# Nanobody against a Bacteroidota RES domain protein: substitutions at the interface

The target is a RES domain-containing protein from Bacteroidota, possibly one domain of a longer chain. The binder is a nanobody of 126 residues. Every structure and every binding outcome here is computed, not measured, so real binding remains unknown.

Target: MAYSIIEQQTLDIDVFFKDRVKYIHVASAGGSLPKVISENDINNNAFSIFVESLPSLFEIEINPNLVDLIDLNPNDVDMYLADFVKMAKKGFYSYDKTQLGSFDNRFFHLVARPKGQNRLSIKNNINLLTIDNNLPDDFKQFNLFKFCKKGL

Starting binder: EVQLVESGGGLVQAGDSLRLSCTASGRTFSIKAMAWFRQAPGKEREFVSVITLDDGSTDYADSVRGRFSISADSAKNTVYLQMNSLKPEDTAVYYCAVTLFPVTDELEDEGVYKHWGQGTQVTVSS

The two are predicted to dock like this:
């Protein structure tokens, strides 16, 4: 088991995994994670440390709907974006929980994504969880739990 | 911020009609969809109907399809729920809800909606 219910309730966890086409970063924002992640993403902590070593090689796109999604003061927007932009520049599709402060809400949105034809390729010994379904890569909110199933 | 006020609830007899209204105020220019949910005593809140404001498309729970009709008046920031052929099973508190953010296919999921009204009681006697 990678994350207990108490850890999910008390931590904002940077979660890394793959679908069939992309590397994914999700900020849990103190909310529940899909069961496949909370039980099986056992290498996440080690991978997170490795991610800090990755270069910022990608141009990025930021979700144009963020002002409507989140009730942020304009002066705080850059600070909110910093971690998601960092992950996207490293080649991750970077997602956040749409409704903060609601543990059981399952809706997430893409904050920032890499642009262009190049794809992140990682060669290391850390096996990431791979899920069977591809997450949406548009700028609309979606139910993360419907996509996060074990790959077969 | 968006604030929602429902009105039009009341006590009616089975077979009667009733029209609910929900008026939005505040930052209404961002509203993407407006929906009705209902909660009967001792039951979970359930989806009733939704209207998408960009194209006017509508959807309904199976239990009300053909009896209820949702419409919007964008000039008044108001959505209506026309409830015909009411049954005792329709007795519930009816809530208006809105989302400010686009969603692909899950408008019936209450988790999509950030802003909720306080509800209006509908009671249908046999």
């Amino acid at each position: 088991m990678a994350y207990s219910i108490i850890e999910q309730q008390t931590l904002d966890i940077d979660v890394f995994f793959k679908d069939r086409v992309k590397y994914i970063h999700v900020a849990s924002a103190g909310g529940s994670l899909p069961k496949v992640i909370s039980e099986n993403d056992i290498n996440n902590n080690a991978f997170s440390i490795f991610v800090e070593s990755l270069p910022s090689l990608f141009e990025i796109e930021i979700n144009p709907n963020l002002v409507d999604l989140i009730d942020l003061n304009p002066n705080d927007v850059d600070m909110y974006l910093a971690d998601f932009v960092k992950m996207a520049k490293k080649g991750f599709y970077s997602y956040d929980k749409t409704q903060l402060g609601s543990f059981d809400n399952r809706f997430f949105h893409l904050v920032a994504r890499p642009k262009g034809q190049n794809r992140l390729s990682i060669k290391n010994n850390i096996n990431l969880l791979t899920i069977d379904n591809n997450l949406p890569d548009d700028f609309k909110q979606f139910n993360l739990f419907k996509f996060c199933k074990k790959g077969l | 911020e968006v604030q929602l006020v429902e009105s039009g609830g009341g006590l009616v007899q089975a077979g009667d009609s009733l029209r609910l209204s929900c008026t939005a105020s505040g930052r209404t220019f961002s509203i993407k969809a407006m929906a009705w949910f209902r909660q009967a005593p001792g039951k979970e809140r359930e989806f009733v109907s939704v209207i998408t404001l960009d194209d006017g498309s509508t959807d309904y729970a199976d239990s009300v399809r053909g009896r209820f009709s949702i419409s919007a008046d964008s000039a008044k920031n108001t959505v209506y729920l026309q409830m015909n052929s009411l049954k005792p099973e329709d007795t519930a508190v009816y809530y208006c809800a809105v989302t400010l953010f686009p969603v692909t296919d899950e408008l019936e999921d209450e988790g999509v909606y950030k802003h909720w009204g306080q509800g209006t009681q509908v009671t249908v006697s046999s």

Numbering is sequential along each chain, not an antibody scheme.

The starting design leans on its long CDR3. Binder F101 lies against target N65, L69, H109, F139, K140 and Q141, and binder P102 against N65 and K140. Further along the loop, binder E106 forms a salt bridge with target K146, while V112 and D109 contact F107. The backbone of binder G111 hydrogen-bonds to target Q99 and N105. Outside CDR3, binder S30 in CDR1 hydrogen-bonds to target D68, and E1 places a negative charge near the like-charged D71. This design is the first reference.

## Round 1: V103→I/E106→T/G111→N

All three substitutions are in CDR3. V103 rests on target Q141, E106 pairs with K146 and also contacts F107, and G111 makes its two backbone hydrogen bonds to Q99 and N105.

With V103→I/E106→T/G111→N introduced, the predicted affinity of the binder for the target falls sharply. The model gives no reliable placement, so the new contacts can't be read. One likely factor is that threonine has no charge to offer K146, but the three changes aren't separated. The reference stays as it was.

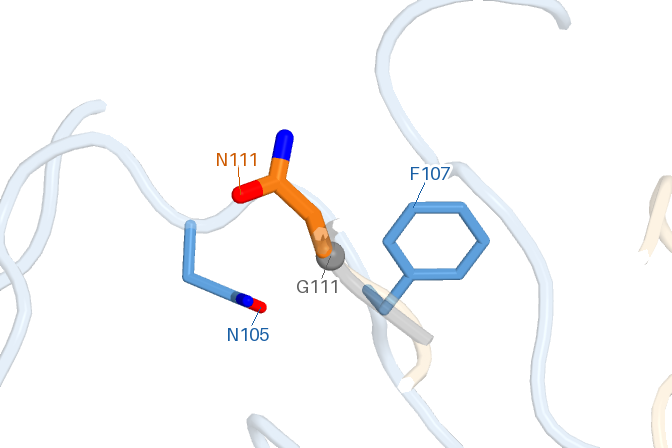
Close-up of G111→N near target N105 and F107, with the old side chain in gray, the new one in orange and target residues in blue. Dashes in these pictures mark polar contacts in a single prediction; the description keeps to bonds found in a majority of the models.

## Round 2: P102→E/T104→Y/L107→E

These are also CDR3 positions. P102 contacts target N65 and K140 and shares a backbone-to-backbone hydrogen bond with Q141. T104 makes only slight contact with D138, K140 and Q141, and L107 has no steady partner.

The binder with P102→E/T104→Y/L107→E is predicted to outbind the reference. E102 keeps K140 and the Q141 hydrogen bond but loses N65. Y104 now reaches P136, F142 and F147, and its backbone bonds with that of Q141. E107 still touches nothing steadily, and S30 loses its hydrogen bond to D68. The broad aromatic face of tyrosine probably suits this greasy patch, though the gain belongs to the set. All three carry forward.

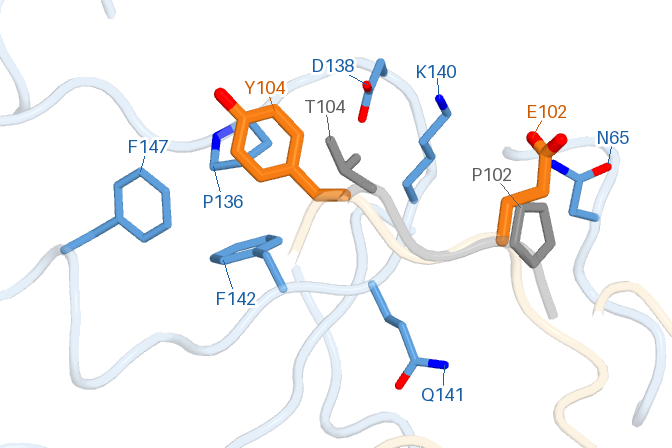
Close-up of T104→Y and P102→E, with target residues including P136, K140, Q141, F142 and F147.

## Round 3: E106→D

In the new reference, CDR3 residue E106 hydrogen-bonds to target N143 and both contacts and salt-bridges K146.

The binder is altered by E106→D, and its predicted grip on the target is thereby tightened. D106 keeps the salt bridge to K146 and gains contact with F107, while the N143 hydrogen bond disappears. Keeping a negative charge opposite the lysine probably matters, but the contacts don't fully explain why the shorter acid does better. D106 carries forward.

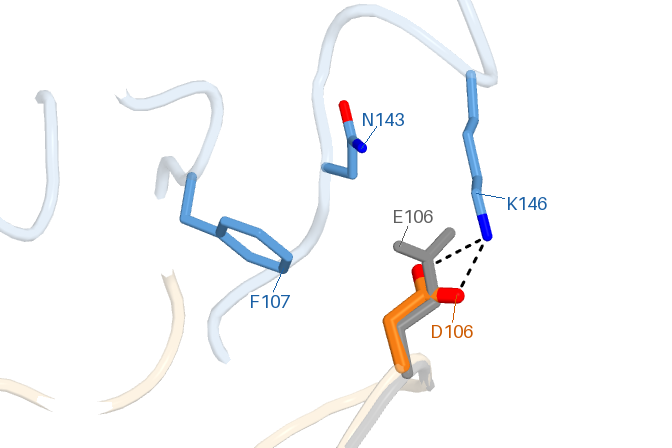
Close-up of E106→D, with target F107, N143 and K146.

## Round 4: R27→T/T99→D/D105→M

R27, in CDR1, uses its side chain to hydrogen-bond to the backbone of target V67 and to form a salt bridge with D71. In CDR3, T99 hydrogen-bonds to Q141, and D105 lightly touches F107 and Q141.

Swapped into the reference, the R27→T/T99→D/D105→M change is predicted to impair binding to the target severely. No dependable pose emerges to show the new contacts. Threonine can't replace arginine's positive charge beside D71, a plausible part of the loss, but the set doesn't isolate it. The reference is unchanged.

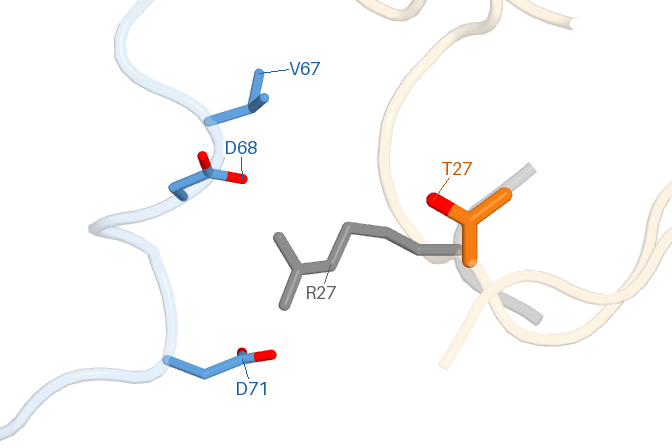
Close-up of R27→T laid onto the earlier design's pose, with target V67, D68 and D71.

## Round 5: D106→G

D106, the CDR3 aspartate now in the reference, contacts target F107 and K146 and holds the salt bridge to K146.

With D106→G introduced, the modelled affinity of the binder for the target falls. G106 only grazes F107, and the salt bridge is gone, although nearby V103 picks up contact with F107. As a single substitution, this points to the missing negative charge as the likely cause. D106 stays.

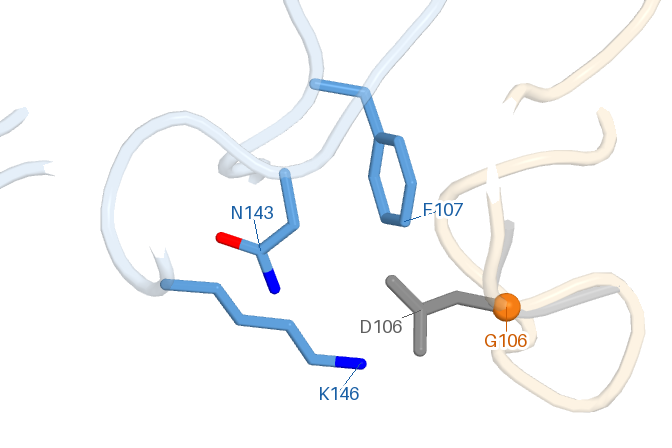
Close-up of D106→G, with target F107, N143 and K146.

## Round 6: A33→L/T52→I/L100→A

A33 in CDR1 and T52 in CDR2 have no steady target contact. L100, in CDR3, rests on target V67.

The binder with A33→L/T52→I/L100→A is expected to outbind the reference. Yet the listed contacts barely move: L33 and I52 still touch nothing steadily, and A100 still meets V67. The interface therefore doesn't explain the gain, nor show which change supplies it. All three carry forward.

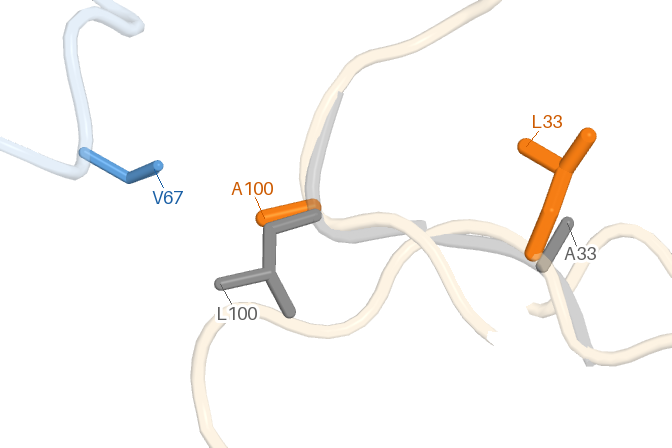
Close-up of L100→A and A33→L, with target V67.

## Round 7: V112→A

Late in CDR3, V112 lies against target F107, while its backbone hydrogen-bonds to Q99 and Q141.

The binder is altered by V112→A, and its computed grip on the target is thereby loosened. A112 keeps F107 and the bond to Q141 but loses the one to Q99. Elsewhere, F101 gains L69, while A100 loses V67 and K114 loses its salt bridge with D68. Alanine's smaller nonpolar surface probably serves F107 less well. V112 stays.

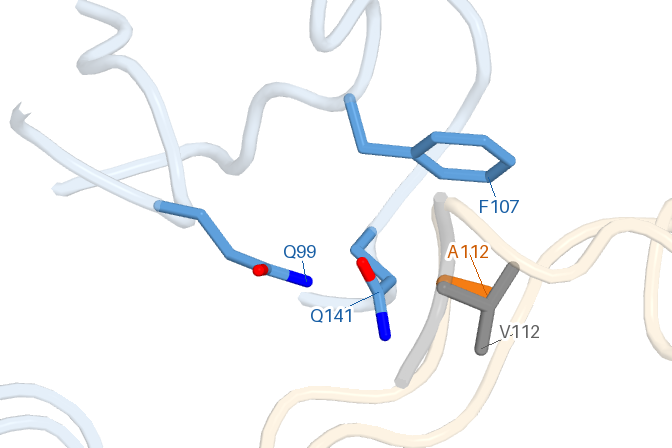
Close-up of V112→A, with target Q99, F107 and Q141.

## Round 8: R27→Y/G111→L/K114→Y

CDR1 residue R27 salt-bridges target D71. In CDR3, G111 has its backbone bonds to Q99 and N105, and K114 contacts Q99 and salt-bridges D68.

Swapped into the reference, the R27→Y/G111→L/K114→Y change is predicted to impair binding to the target by a wide margin. The new pose is too uncertain to read. Two positive charges facing target acids are removed at once, which probably hurts, though the share of each substitution is unknown. The reference stands.

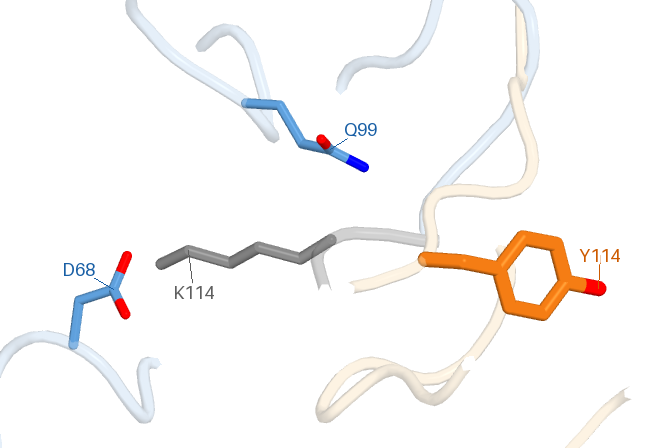
Close-up of K114→Y laid onto the earlier design's pose, with target D68 and Q99.

## Round 9: F101→I

F101, in CDR3, now contacts target V67, T98, H109 and Q141, with a backbone hydrogen bond to Q141.

With F101→I introduced, the predicted affinity of the binder for the target holds steady. I101 keeps H109, Q141 and the backbone bond, and trades V67 and T98 for L69 and K140. Binder E102 gains a salt bridge with K140, while T99 loses its hydrogen bond to Q141 and Y104 loses F142. Both side chains are large and nonpolar, which may be why the exchange balances out. With no gain, F101 remains in the reference.

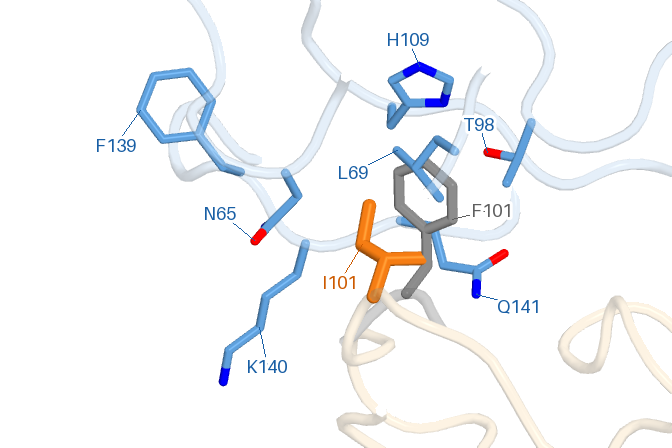
Close-up of F101→I, with target residues including L69, T98, H109, K140 and Q141.

## Round 10: V112→F

V112 is again the position: side chain on target F107, backbone bonded to Q99 and Q141.

The binder with V112→F is predicted to underperform the reference by a wide margin. The model finds no trustworthy placement. Phenylalanine is much bulkier than valine, so it may simply be too large here. V112 stays.

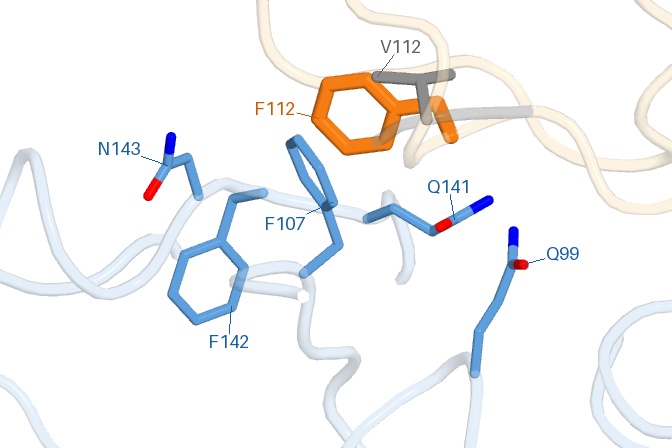
Close-up of V112→F, with target residues including Q99, F107 and Q141.

## Round 11: F29→S/Y104→S/D109→E

F29, in CDR1, rests on target I70. In CDR3, Y104 covers P136, F142 and F147 and bonds through its backbone to Q141, while D109 contacts F107.

The binder is altered by F29→S/Y104→S/D109→E, and its predicted grip on the target is thereby greatly loosened. S29 has no steady contact, and S104 keeps only the backbone bond. E109 gains a hydrogen bond to N143 and a salt bridge with K146, which doesn't rescue the set. Losing two aromatic side chains from nonpolar target residues is the likely cost. None carries forward.

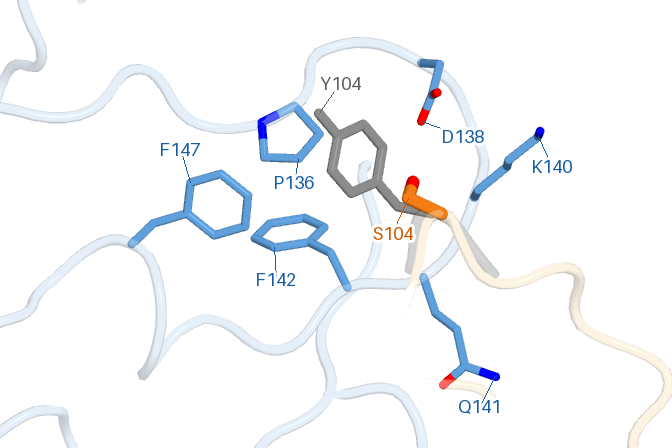
Close-up of Y104→S, with target residues including P136, Q141, F142 and F147.

## Round 12: E102→A/V103→I/G111→T

All three lie in CDR3. E102 contacts target K140 and bonds backbone-to-backbone with Q141, V103 rests on Q141, and G111 bonds to Q99 and N105.

Swapped into the reference, the E102→A/V103→I/G111→T change is predicted to impair binding to the target severely. No clear pose is available. Alanine removes a negative charge beside K140, a possible contributor that this set can't isolate. The reference is kept.

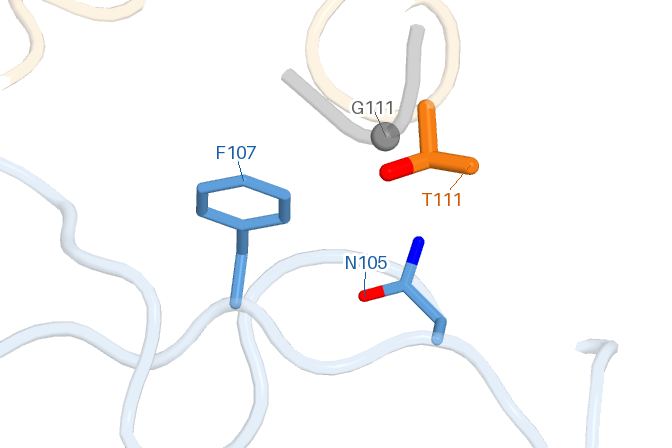
Close-up of G111→T, with target N105 and F107.

## Round 13: T99→I/D106→T/G111→K

Again in CDR3, T99 hydrogen-bonds to target Q141, D106 salt-bridges K146, and G111 bonds to Q99 and N105.

With T99→I/D106→T/G111→K introduced, the computed affinity of the binder for the target falls steeply, and the binder shifts in its pose. I99 has no steady contact, T106 touches F107 and F142 but not K146, and K111 keeps Q99 while losing N105. R27 also loses its salt bridge with D71, though K114 gains one there. The lost charge opposite K146 probably contributes. The reference doesn't change.

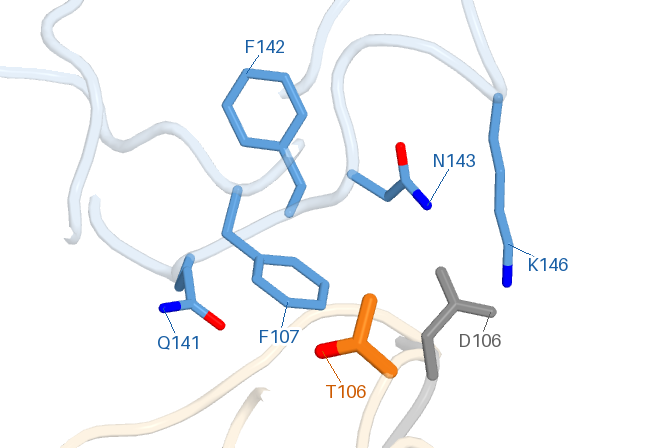
Close-up of D106→T, with target residues including F107, F142 and K146.

## Round 14: S30→G/Y104→G/G111→A

S30, in CDR1, only brushes target V67. In CDR3, Y104 covers P136, F142 and F147, and G111 makes its usual backbone bonds.

The binder with S30→G/Y104→G/G111→A is predicted to underperform the reference by far. G104 just grazes K140 and Q141, and G30 grazes D68. A111 keeps both backbone bonds and adds F107, so those bonds alone don't secure binding. The missing aromatic ring at 104 is a likely cause, though not an isolated one. None is adopted.

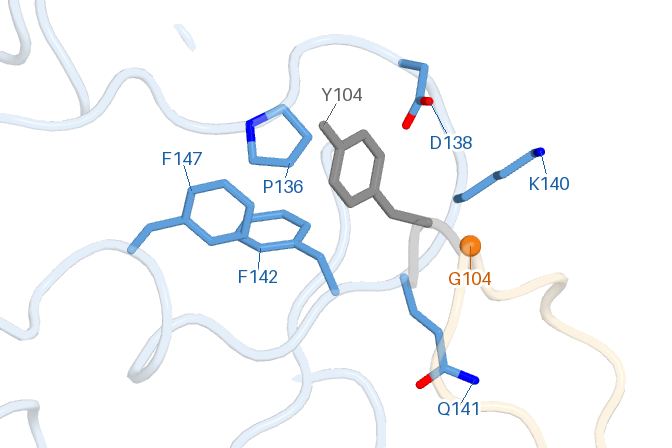
Close-up of Y104→G, with target residues including P136, K140, Q141, F142 and F147.

## Round 15: S30→R/F101→L/Y113→I

S30 in CDR1 brushes target V67. In CDR3, F101 contacts V67, T98, H109 and Q141, and the backbone of Y113 hydrogen-bonds to Q99.

The binder is altered by S30→R/F101→L/Y113→I, and its modelled grip on the target is thereby loosened severely. The new pose is unreliable, so the contacts give no clear reason. Since isoleucine at 101 holds level, loss of the aromatic ring there is not an obvious explanation. The reference stands.

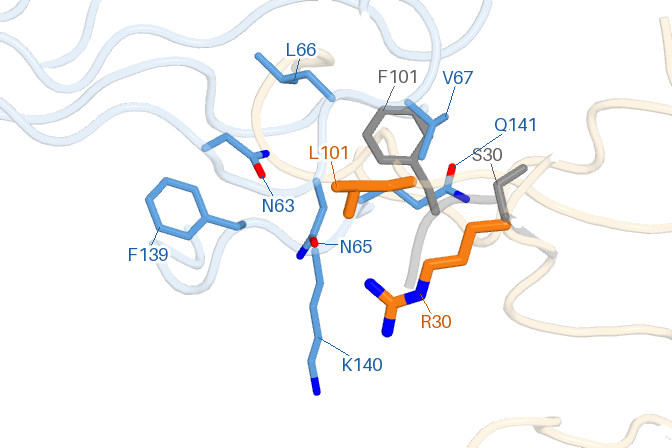
Close-up of F101→L and S30→R laid onto the earlier design's pose, with target residues including N65, V67, K140 and Q141.

## The final design

The best design is the one reached in round 6, carrying P102→E, T104→Y, L107→E, E106→D, A33→L, T52→I and L100→A. It is predicted to bind far better than the start.

Final binder: EVQLVESGGGLVQAGDSLRLSCTASGRTFSIKLMAWFRQAPGKEREFVSVIILDDGSTDYADSVRGRFSISADSAKNTVYLQMNSLKPEDTAVYYCAVTAFEVYDDEEDEGVYKHWGQGTQVTVSS

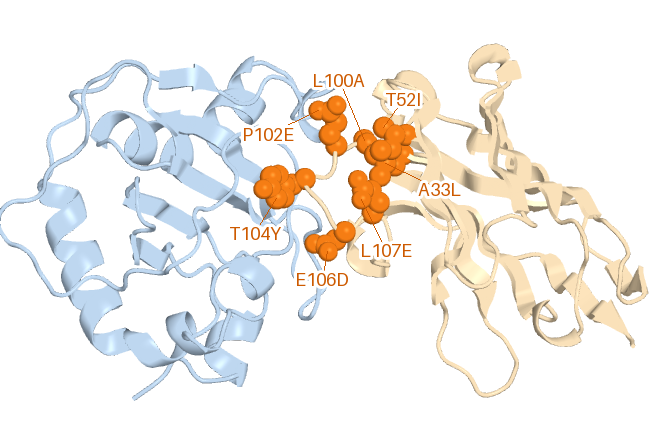
The whole final complex, with the target in pale blue, the binder in pale orange and the side chains that differ from the start as orange spheres.

## What this target wants from a binder

The predictions favor a CDR3-led interface with support from CDR1. The clearest lesson is at 106: an acid facing target K146, with aspartate ahead of glutamate and glycine worse. Threonine there appears only in losing sets.

At 112, valine is favored against target F107. Alanine is worse and phenylalanine much worse, so a middling nonpolar side chain seems best. At 101, phenylalanine and isoleucine are level, while leucine is untested alone.

Other preferences are less certain because substitutions came together. Tyrosine at 104 suits the patch of P136, F142 and F147, and both sets that shrink it lose badly. Positive charges at 27 and 114 fit target D71 and D68, and glutamate at 102 sits well by K140. Glycine at 111 is the cautious choice, since every set replacing it does far worse, even where alanine preserves its backbone bonds.

The predictions advise against giving up the charge facing K146, or trimming the aromatic side chain at 104. The gain from the changes at 33, 52 and 100 is worth keeping as a set, but its cause remains open.